# Substitutions in a minibinder against the UPF0102 protein Cthe_0758

Target, Cthe_0758 from Acetivibrio thermocellus: MNSKVGNKNNKRAAGSIGEAAAVQFLKENNYEILETNFRYRRLGEIDIISREKDYICFVEVKARSSLGYGYPREAVNIRKQENIRRLAQIYLCKNRINDLKVRFDVVEVYMEKKGDDIEVKEISLIKNAF

Starting minibinder, 93 residues: PDPIMRALRAVLERFEARRGLAPDTVIAEIEYEADDGSPATLRAEMTREAGEDFAVVTAGDDADRFRVERLARNRYRAEELTSPDRIFQFVLR

The site centred on the target strand from Glu119 to Ile126, together with Lys127 in the following loop, Tyr110 on another strand, and the helical residues Phe25 and Asn29. The binder's sixth strand lay alongside it, with Ile87, Gln89, Val91 and the loop residue Asp85 forming backbone hydrogen bonds to the target. From the binder's first helix, Met5 and Arg9 reached target Glu122.

All structures and binding effects described here were computed, and experiments would be needed to confirm them.

## Trial 1: R9I

R9I ranked far worse than the starting design. Binder Arg9 had formed a salt bridge with target Glu122, despite lying near the positive Lys121. Isoleucine cannot pair with a carboxylate, which may explain the loss, although the variant could not be placed reliably on the target.

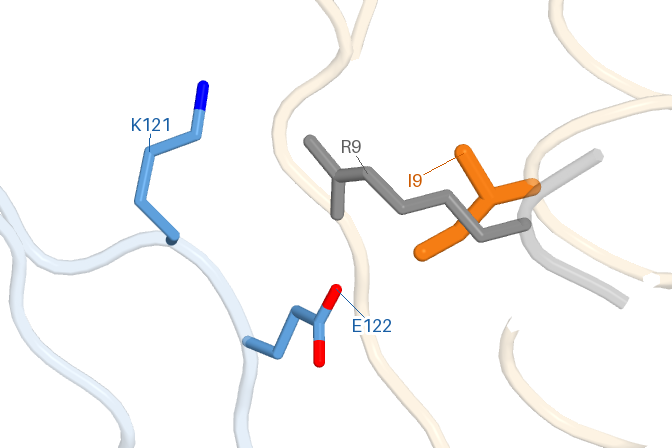
R9I beside target Lys121 and Glu122, with the old side chain in gray, the new one in orange and target residues in blue. Dashes in these pictures mark polar contacts in a single prediction; the text follows the consensus of the predictions, so the two can differ.

## Trial 2: R77Y/R86G

R77Y/R86G brought a large predicted loss against the starting design. Binder Arg77, on the fifth strand, had only grazed target Asn29, as Arg86 had Leu125. Such slight contacts did not explain why the modelled complex became uncertain, though glycine may have loosened the pairing strand.

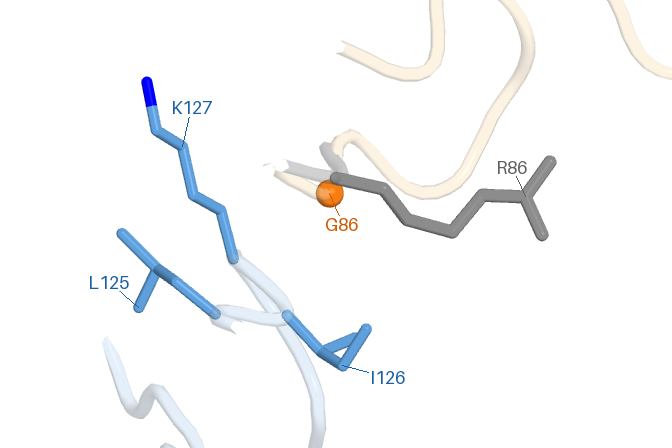
R86G near target Leu125, Ile126 and Lys127.

## Trial 3: D62H/D85G/I87T

D62H/D85G/I87T was far inferior to the starting design by the score. Binder Asp62 had no consistent partner, Asp85 had bonded to the backbone of target Lys127, and Ile87 had rested against Phe25, Asn29 and Leu125. No dependable arrangement emerged afterwards. Polar threonine in a largely hydrophobic patch and a more flexible loop were both plausible causes.

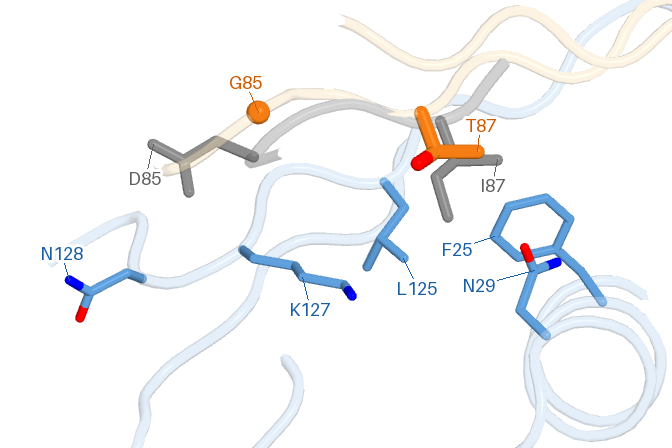
I87T and D85G with target Phe25, Asn29, Leu125 and Lys127.

## Trial 4: I87V/F90M

I87V/F90M was predicted to bind much worse than the starting design. Valine shortened the binder side chain facing target Phe25 and Leu125, while methionine replaced the ring lying against Glu122. Either could have reduced the buried surface, but the complex was too uncertain to show new contacts.

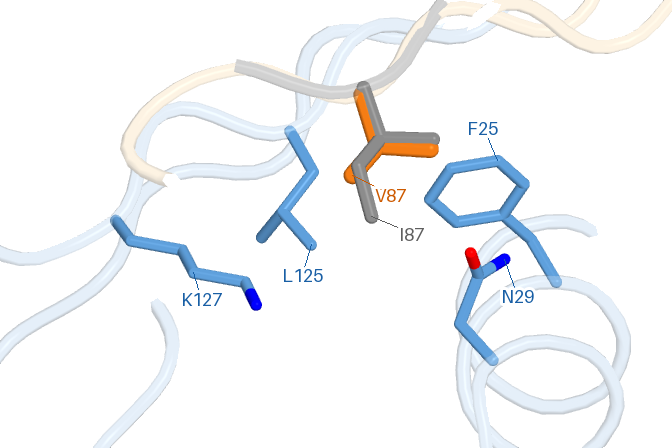
I87V among target Phe25, Asn29, Leu125 and Lys127.

## Trial 5: D85Y/F90N

D85Y/F90N was predicted to be severely damaging to the starting design. It put a bulky ring in the binder loop by target Lys127 and a small amide where Phe90 had covered target Glu122. The binder's placement became unclear. Asparagine suits strands poorly, but its effect could not be separated from the tyrosine's.

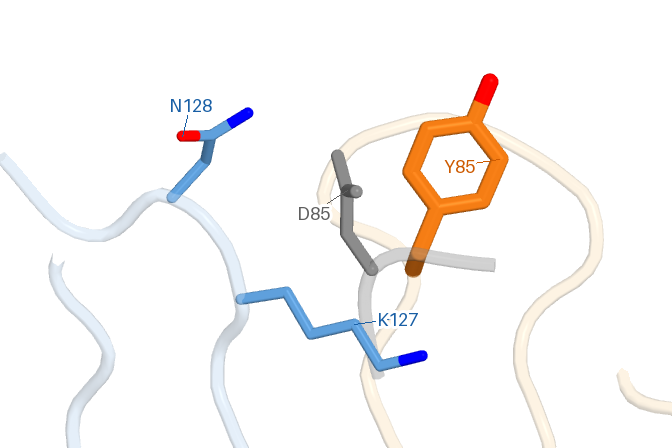
D85Y next to target Lys127 and Asn128.

## Trial 6: P1L/F88H

P1L/F88H ranked about level with the starting design and was not kept. Binder Leu1 touched target Tyr110 as proline had, and His88 hydrogen-bonded to Ser124, which phenylalanine had simply leaned against. Binder Arg9 traded its Glu122 contacts for a bond to the target's Lys121 backbone, while Met5 left target Tyr110. These shifts may have cancelled out.

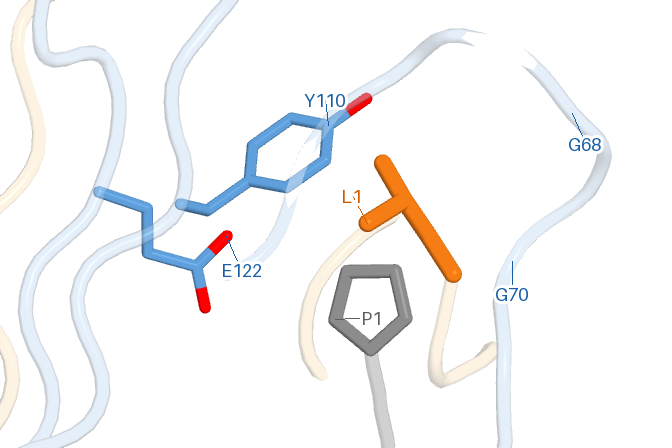
P1L with target Gly68, Gly70, Tyr110 and Glu122.

## Trial 7: R9K/F90W

R9K/F90W ranked worse than the starting design. Binder Lys9 kept the salt bridge to target Glu122 without arginine's close packing, and Trp90 still lay against that glutamate. Elsewhere, binder Met5 lost target Tyr110, and binder Arg75 its salt bridge to Glu28. The pair may have shifted the fit despite conserving charge and aromatic character.

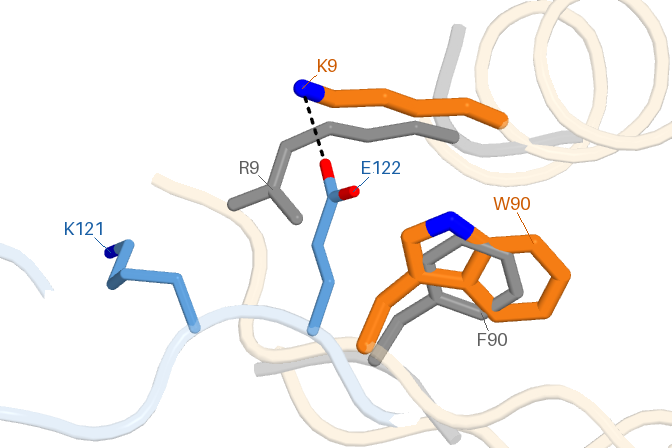
R9K and F90W beside target Lys121 and Glu122.

## Trial 8: M5H

M5H caused a large predicted loss relative to the starting design. Binder Met5 had fitted against target Tyr110 and Glu122, whereas histidine gave no trustworthy model of the complex. A rigid ring probably suited this space less well than a flexible chain.

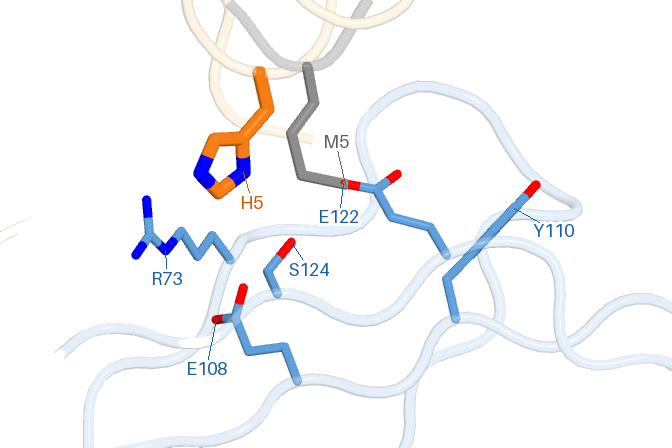
M5H amid target Arg73, Glu108, Tyr110, Glu122 and Ser124.

## Trial 9: F90R/V91I

With F90R/V91I, the binder ranked far below the starting design. Its Phe90 had contacted target Glu122, and Val91 had paired with Lys121. Arginine could in principle bridge to the glutamate, but no convincing binding geometry appeared. Losing the aromatic ring was chemically the larger change and the likelier cause.

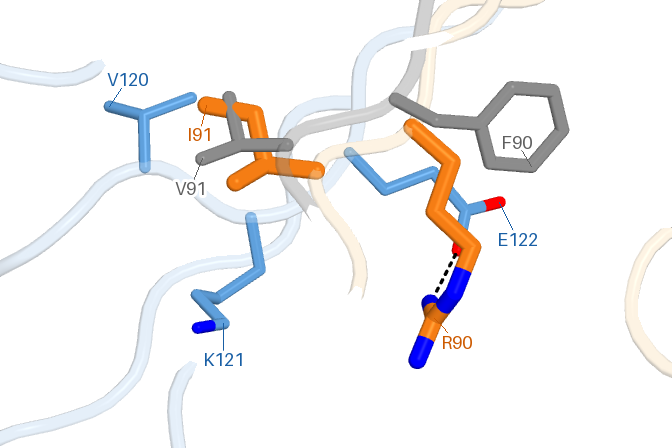
V91I and F90R along target Val120, Lys121 and Glu122.

## Trial 10: P84D/V91I

P84D/V91I was predicted to bind better than the starting design and became the current lead. Binder Ile91 kept the backbone bond to target Lys121 and reached the hydrophobic Val120. In the binder loop, Pro84 had brushed target Lys127, while Asp84 made no lasting contact. Binder Pro1 also met target Ser66, and Arg9 bonded to the Lys121 backbone.

The added hydrophobic contact offered a plausible explanation, though a loop effect remained possible. The result also pointed to F90R as the trouble in trial 9.

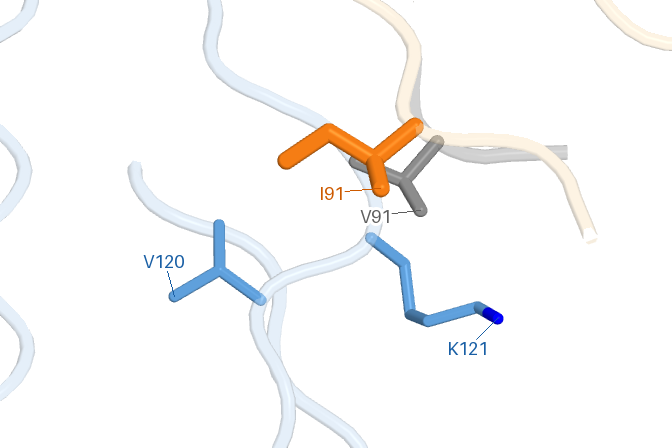
V91I with target Val120 and Lys121.

## Trial 11: D85I

D85I was predicted to be tolerated, ranking about the same as the current lead without replacing it. Binder Ile85 retained the bond to target Lys127, although Pro1 lost touch with target Ser66. Because that bond used backbone atoms, a very different side chain could apparently support it.

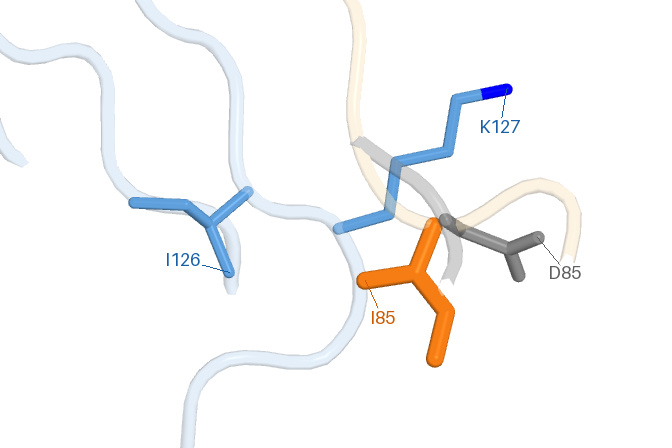
D85I near target Ile126 and Lys127.

## Trial 12: D85N/F90D

By the score, D85N/F90D was far inferior to the current lead. It neutralized the binder side chain near target Lys127 and replaced the ring against Glu122 with a carboxylate. Repulsion and lost packing at Glu122 were reasonable suspects, though the new interface could not be modelled with confidence.

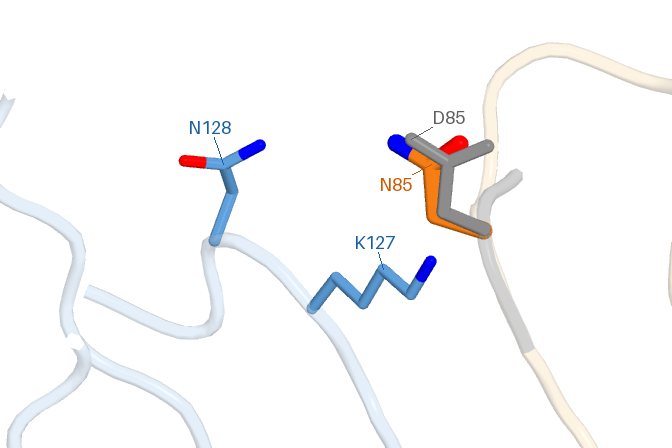
D85N beside target Lys127 and Asn128.

## Trial 13: D85N

D85N alone gave a predicted gain and joined P84D/V91I in the current lead. Binder Asn85 made the same backbone bond to target Lys127 as aspartate, so the contacts did not explain the improvement. Removing a negative charge next to binder Asp84 may have helped the loop. This trial also singled out F90D as the damaging substitution in trial 12.

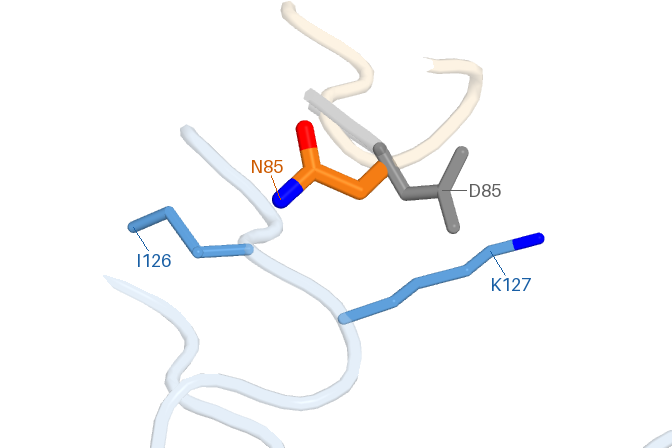
D85N beside target Ile126 and Lys127.

## Trial 14: P1K/M5Q/Q89L

P1K/M5Q/Q89L was predicted to be advantageous, and all three substitutions entered the current lead. Binder Lys1 stayed against target Tyr110 and added a salt bridge to Glu122. Gln5 hydrogen-bonded to the same glutamate, replacing methionine's contacts with target Tyr110, Glu122 and Ser124. Binder Leu89 preserved the Phe25 contact and the backbone bond to Ile123, and now also nestled against Ile123. Binder Arg75 lost its salt bridge to target Glu28.

Polar partners around a carboxylate and leucine in a hydrophobic patch both made chemical sense, but no substitution could be credited individually.

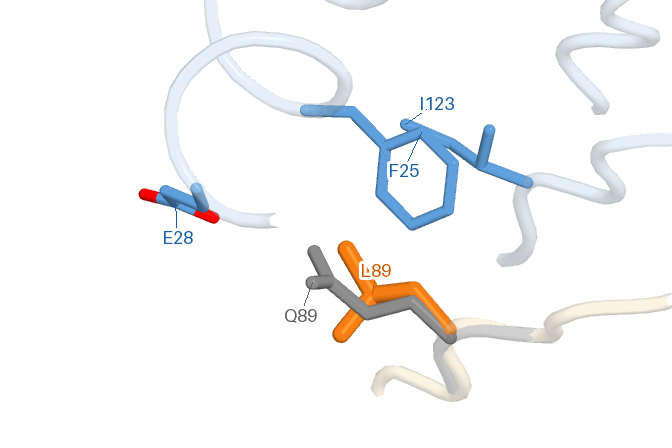
Q89L with target Phe25, Glu28 and Ile123.

## Trial 15: K1M/S83T/N85I

K1M/S83T/N85I ranked far worse than the current lead. Binder Met1 touched target Tyr69, Tyr110 and Glu122 and made a backbone bond to Tyr71, but lysine's salt bridge was gone. Binder position 83 remained without a steady partner, and Ile85 kept the bond to target Lys127. Binder Arg93 lost its salt bridge to target Glu119, and Arg9 its packing against Glu122.

The lost charge pairs may have outweighed the new contacts. Removing Asn85 may also have undone the gain of trial 13.

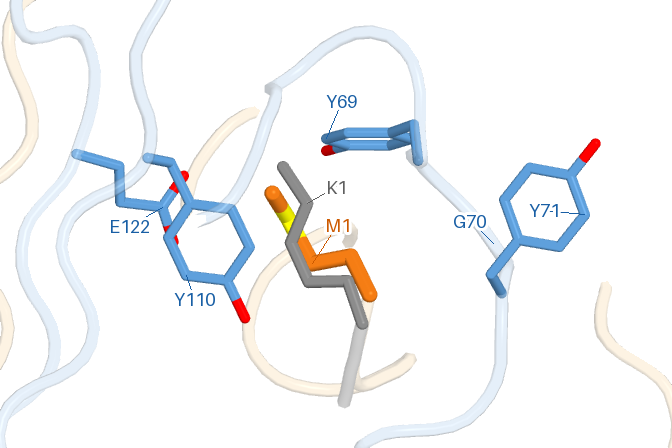
K1M among target Tyr69, Gly70, Tyr71, Tyr110 and Glu122.

## Trial 16: R75K

R75K left the ranking essentially unchanged, and the current lead stood. Binder Arg75, on the fifth strand, no longer engaged the target consistently, and neither did lysine, which fitted a neutral result. The salt bridge from binder Arg93 to target Glu119 disappeared at no evident cost.

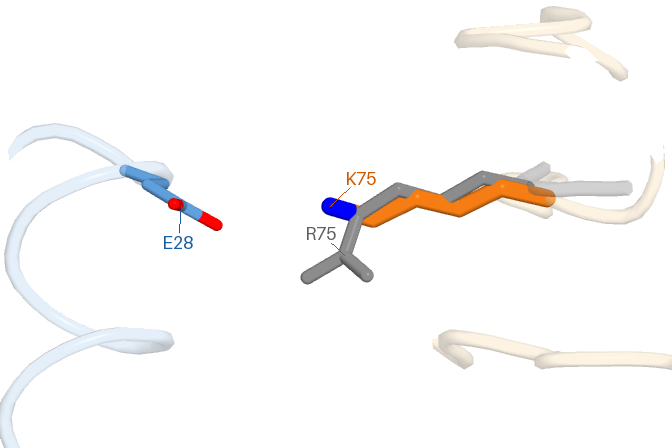
R75K near target Glu28.

## Trial 17: Q5I/L89F/I91E

Q5I/L89F/I91E was predicted to bind much worse than the current lead. Binder Ile5 exchanged the hydrogen bond to target Glu122 for packing against it and Tyr110, while Phe89 kept leucine's partners. Binder Glu91 still paired with target Lys121 but lost Val120, and the Arg93 bridge to target Glu119 vanished. A charge at a hydrophobic contact, the missing hydrogen bond or crowding by phenylalanine could each have contributed.

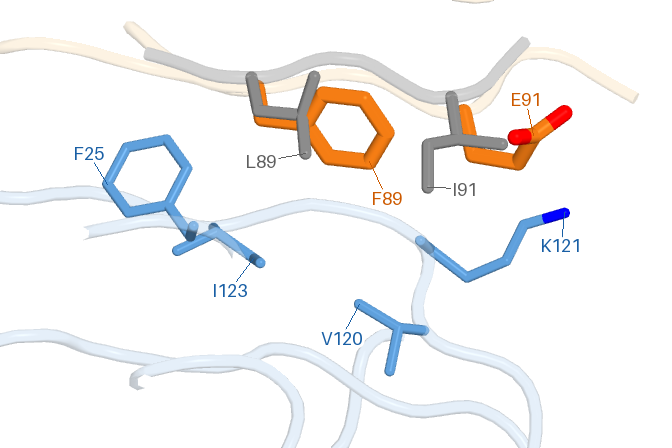
L89F and I91E with target Phe25, Val120, Lys121 and Ile123.

## Trial 18: R9E

R9E produced a predicted loss against the current lead. Binder Arg9 had bonded to the backbone of target Lys121 and formed a salt bridge with Glu122. Glutamate did neither and placed a negative charge beside Glu122, supporting the inference that this position preferred a positive one.

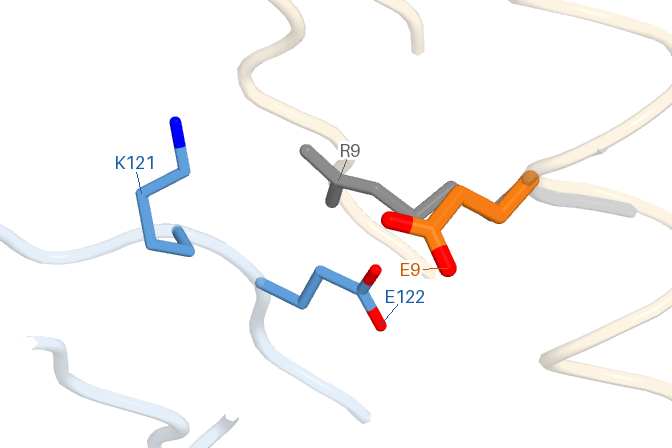
R9E facing target Lys121 and Glu122.

## Trial 19: R9K/N85S

R9K/N85S was on a par with the current lead and was not adopted. Binder Lys9 retained only the salt bridge to target Glu122, Ser85 kept the backbone bond to Lys127, and Arg93 lost its bridge to target Glu119. A positive charge seemed sufficient at position 9 here. That cast suspicion on F90W in trial 7, although the surrounding sequence differed.

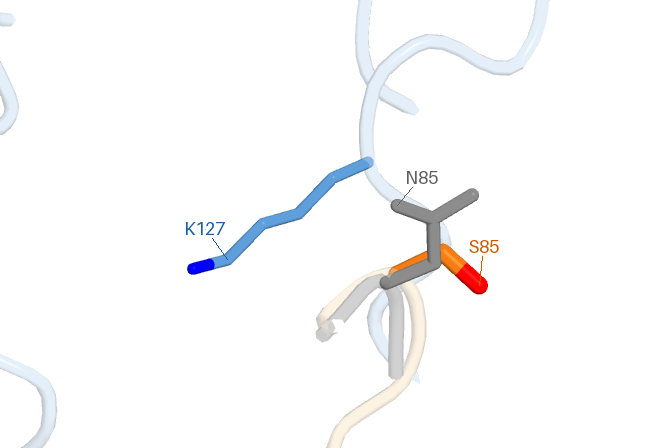
N85S next to target Lys127.

## The final design: P1K/M5Q/P84D/D85N/Q89L/V91I

The best design came from trial 14 and included the substitutions kept in trials 10 and 13. It ranked far better than the start, and its interface was predicted with confidence.

Final sequence: KDPIQRALRAVLERFEARRGLAPDTVIAEIEYEADDGSPATLRAEMTREAGEDFAVVTAGDDADRFRVERLARNRYRAEELTSDNRIFLFILR

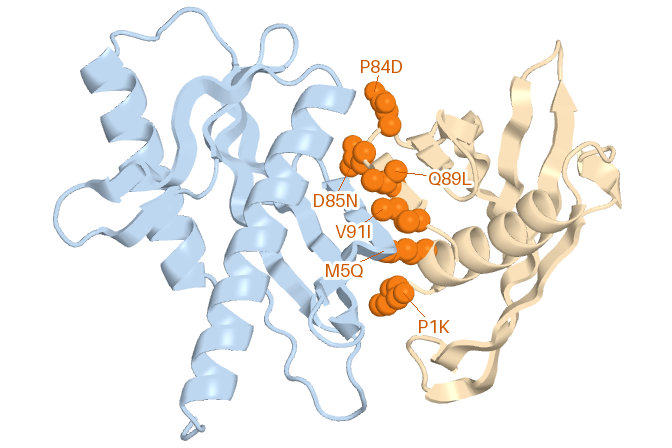
The whole final complex, with the target in pale blue, the binder in pale orange and side chains that differ from the start as orange spheres.

## What the predictions favored

The predictions favored a binder whose residues 85, 87, 89 and 91 paired through the backbone with target Lys127, Leu125, Ile123 and Lys121. Aliphatic side chains suited one face of the strand: Ile87 against target Phe25 and Leu125, Leu89 against Phe25 and Ile123, and Ile91 against Val120, although each was tested only in combination. In the binder loop, Asn85 ranked above aspartate, and serine appeared acceptable.

Target Glu122 was the other focus. The preferred design surrounded it with Lys1, the flexible hydrogen-bond donor Gln5, a positive residue at position 9 and the ring of Phe90. Every variant that replaced Phe90 ranked worse, with the clearest evidence against aspartate. The outlying salt bridges to target Glu28 and Glu119 seemed dispensable.

On the binder, the predictions argued against isoleucine or glutamate at position 9, histidine at 5 and loss of Phe90. Less directly, the combined substitutions cautioned against glycine at 85 or 86, a smaller side chain at 87, an acid at 91 and removal of the lysine at position 1.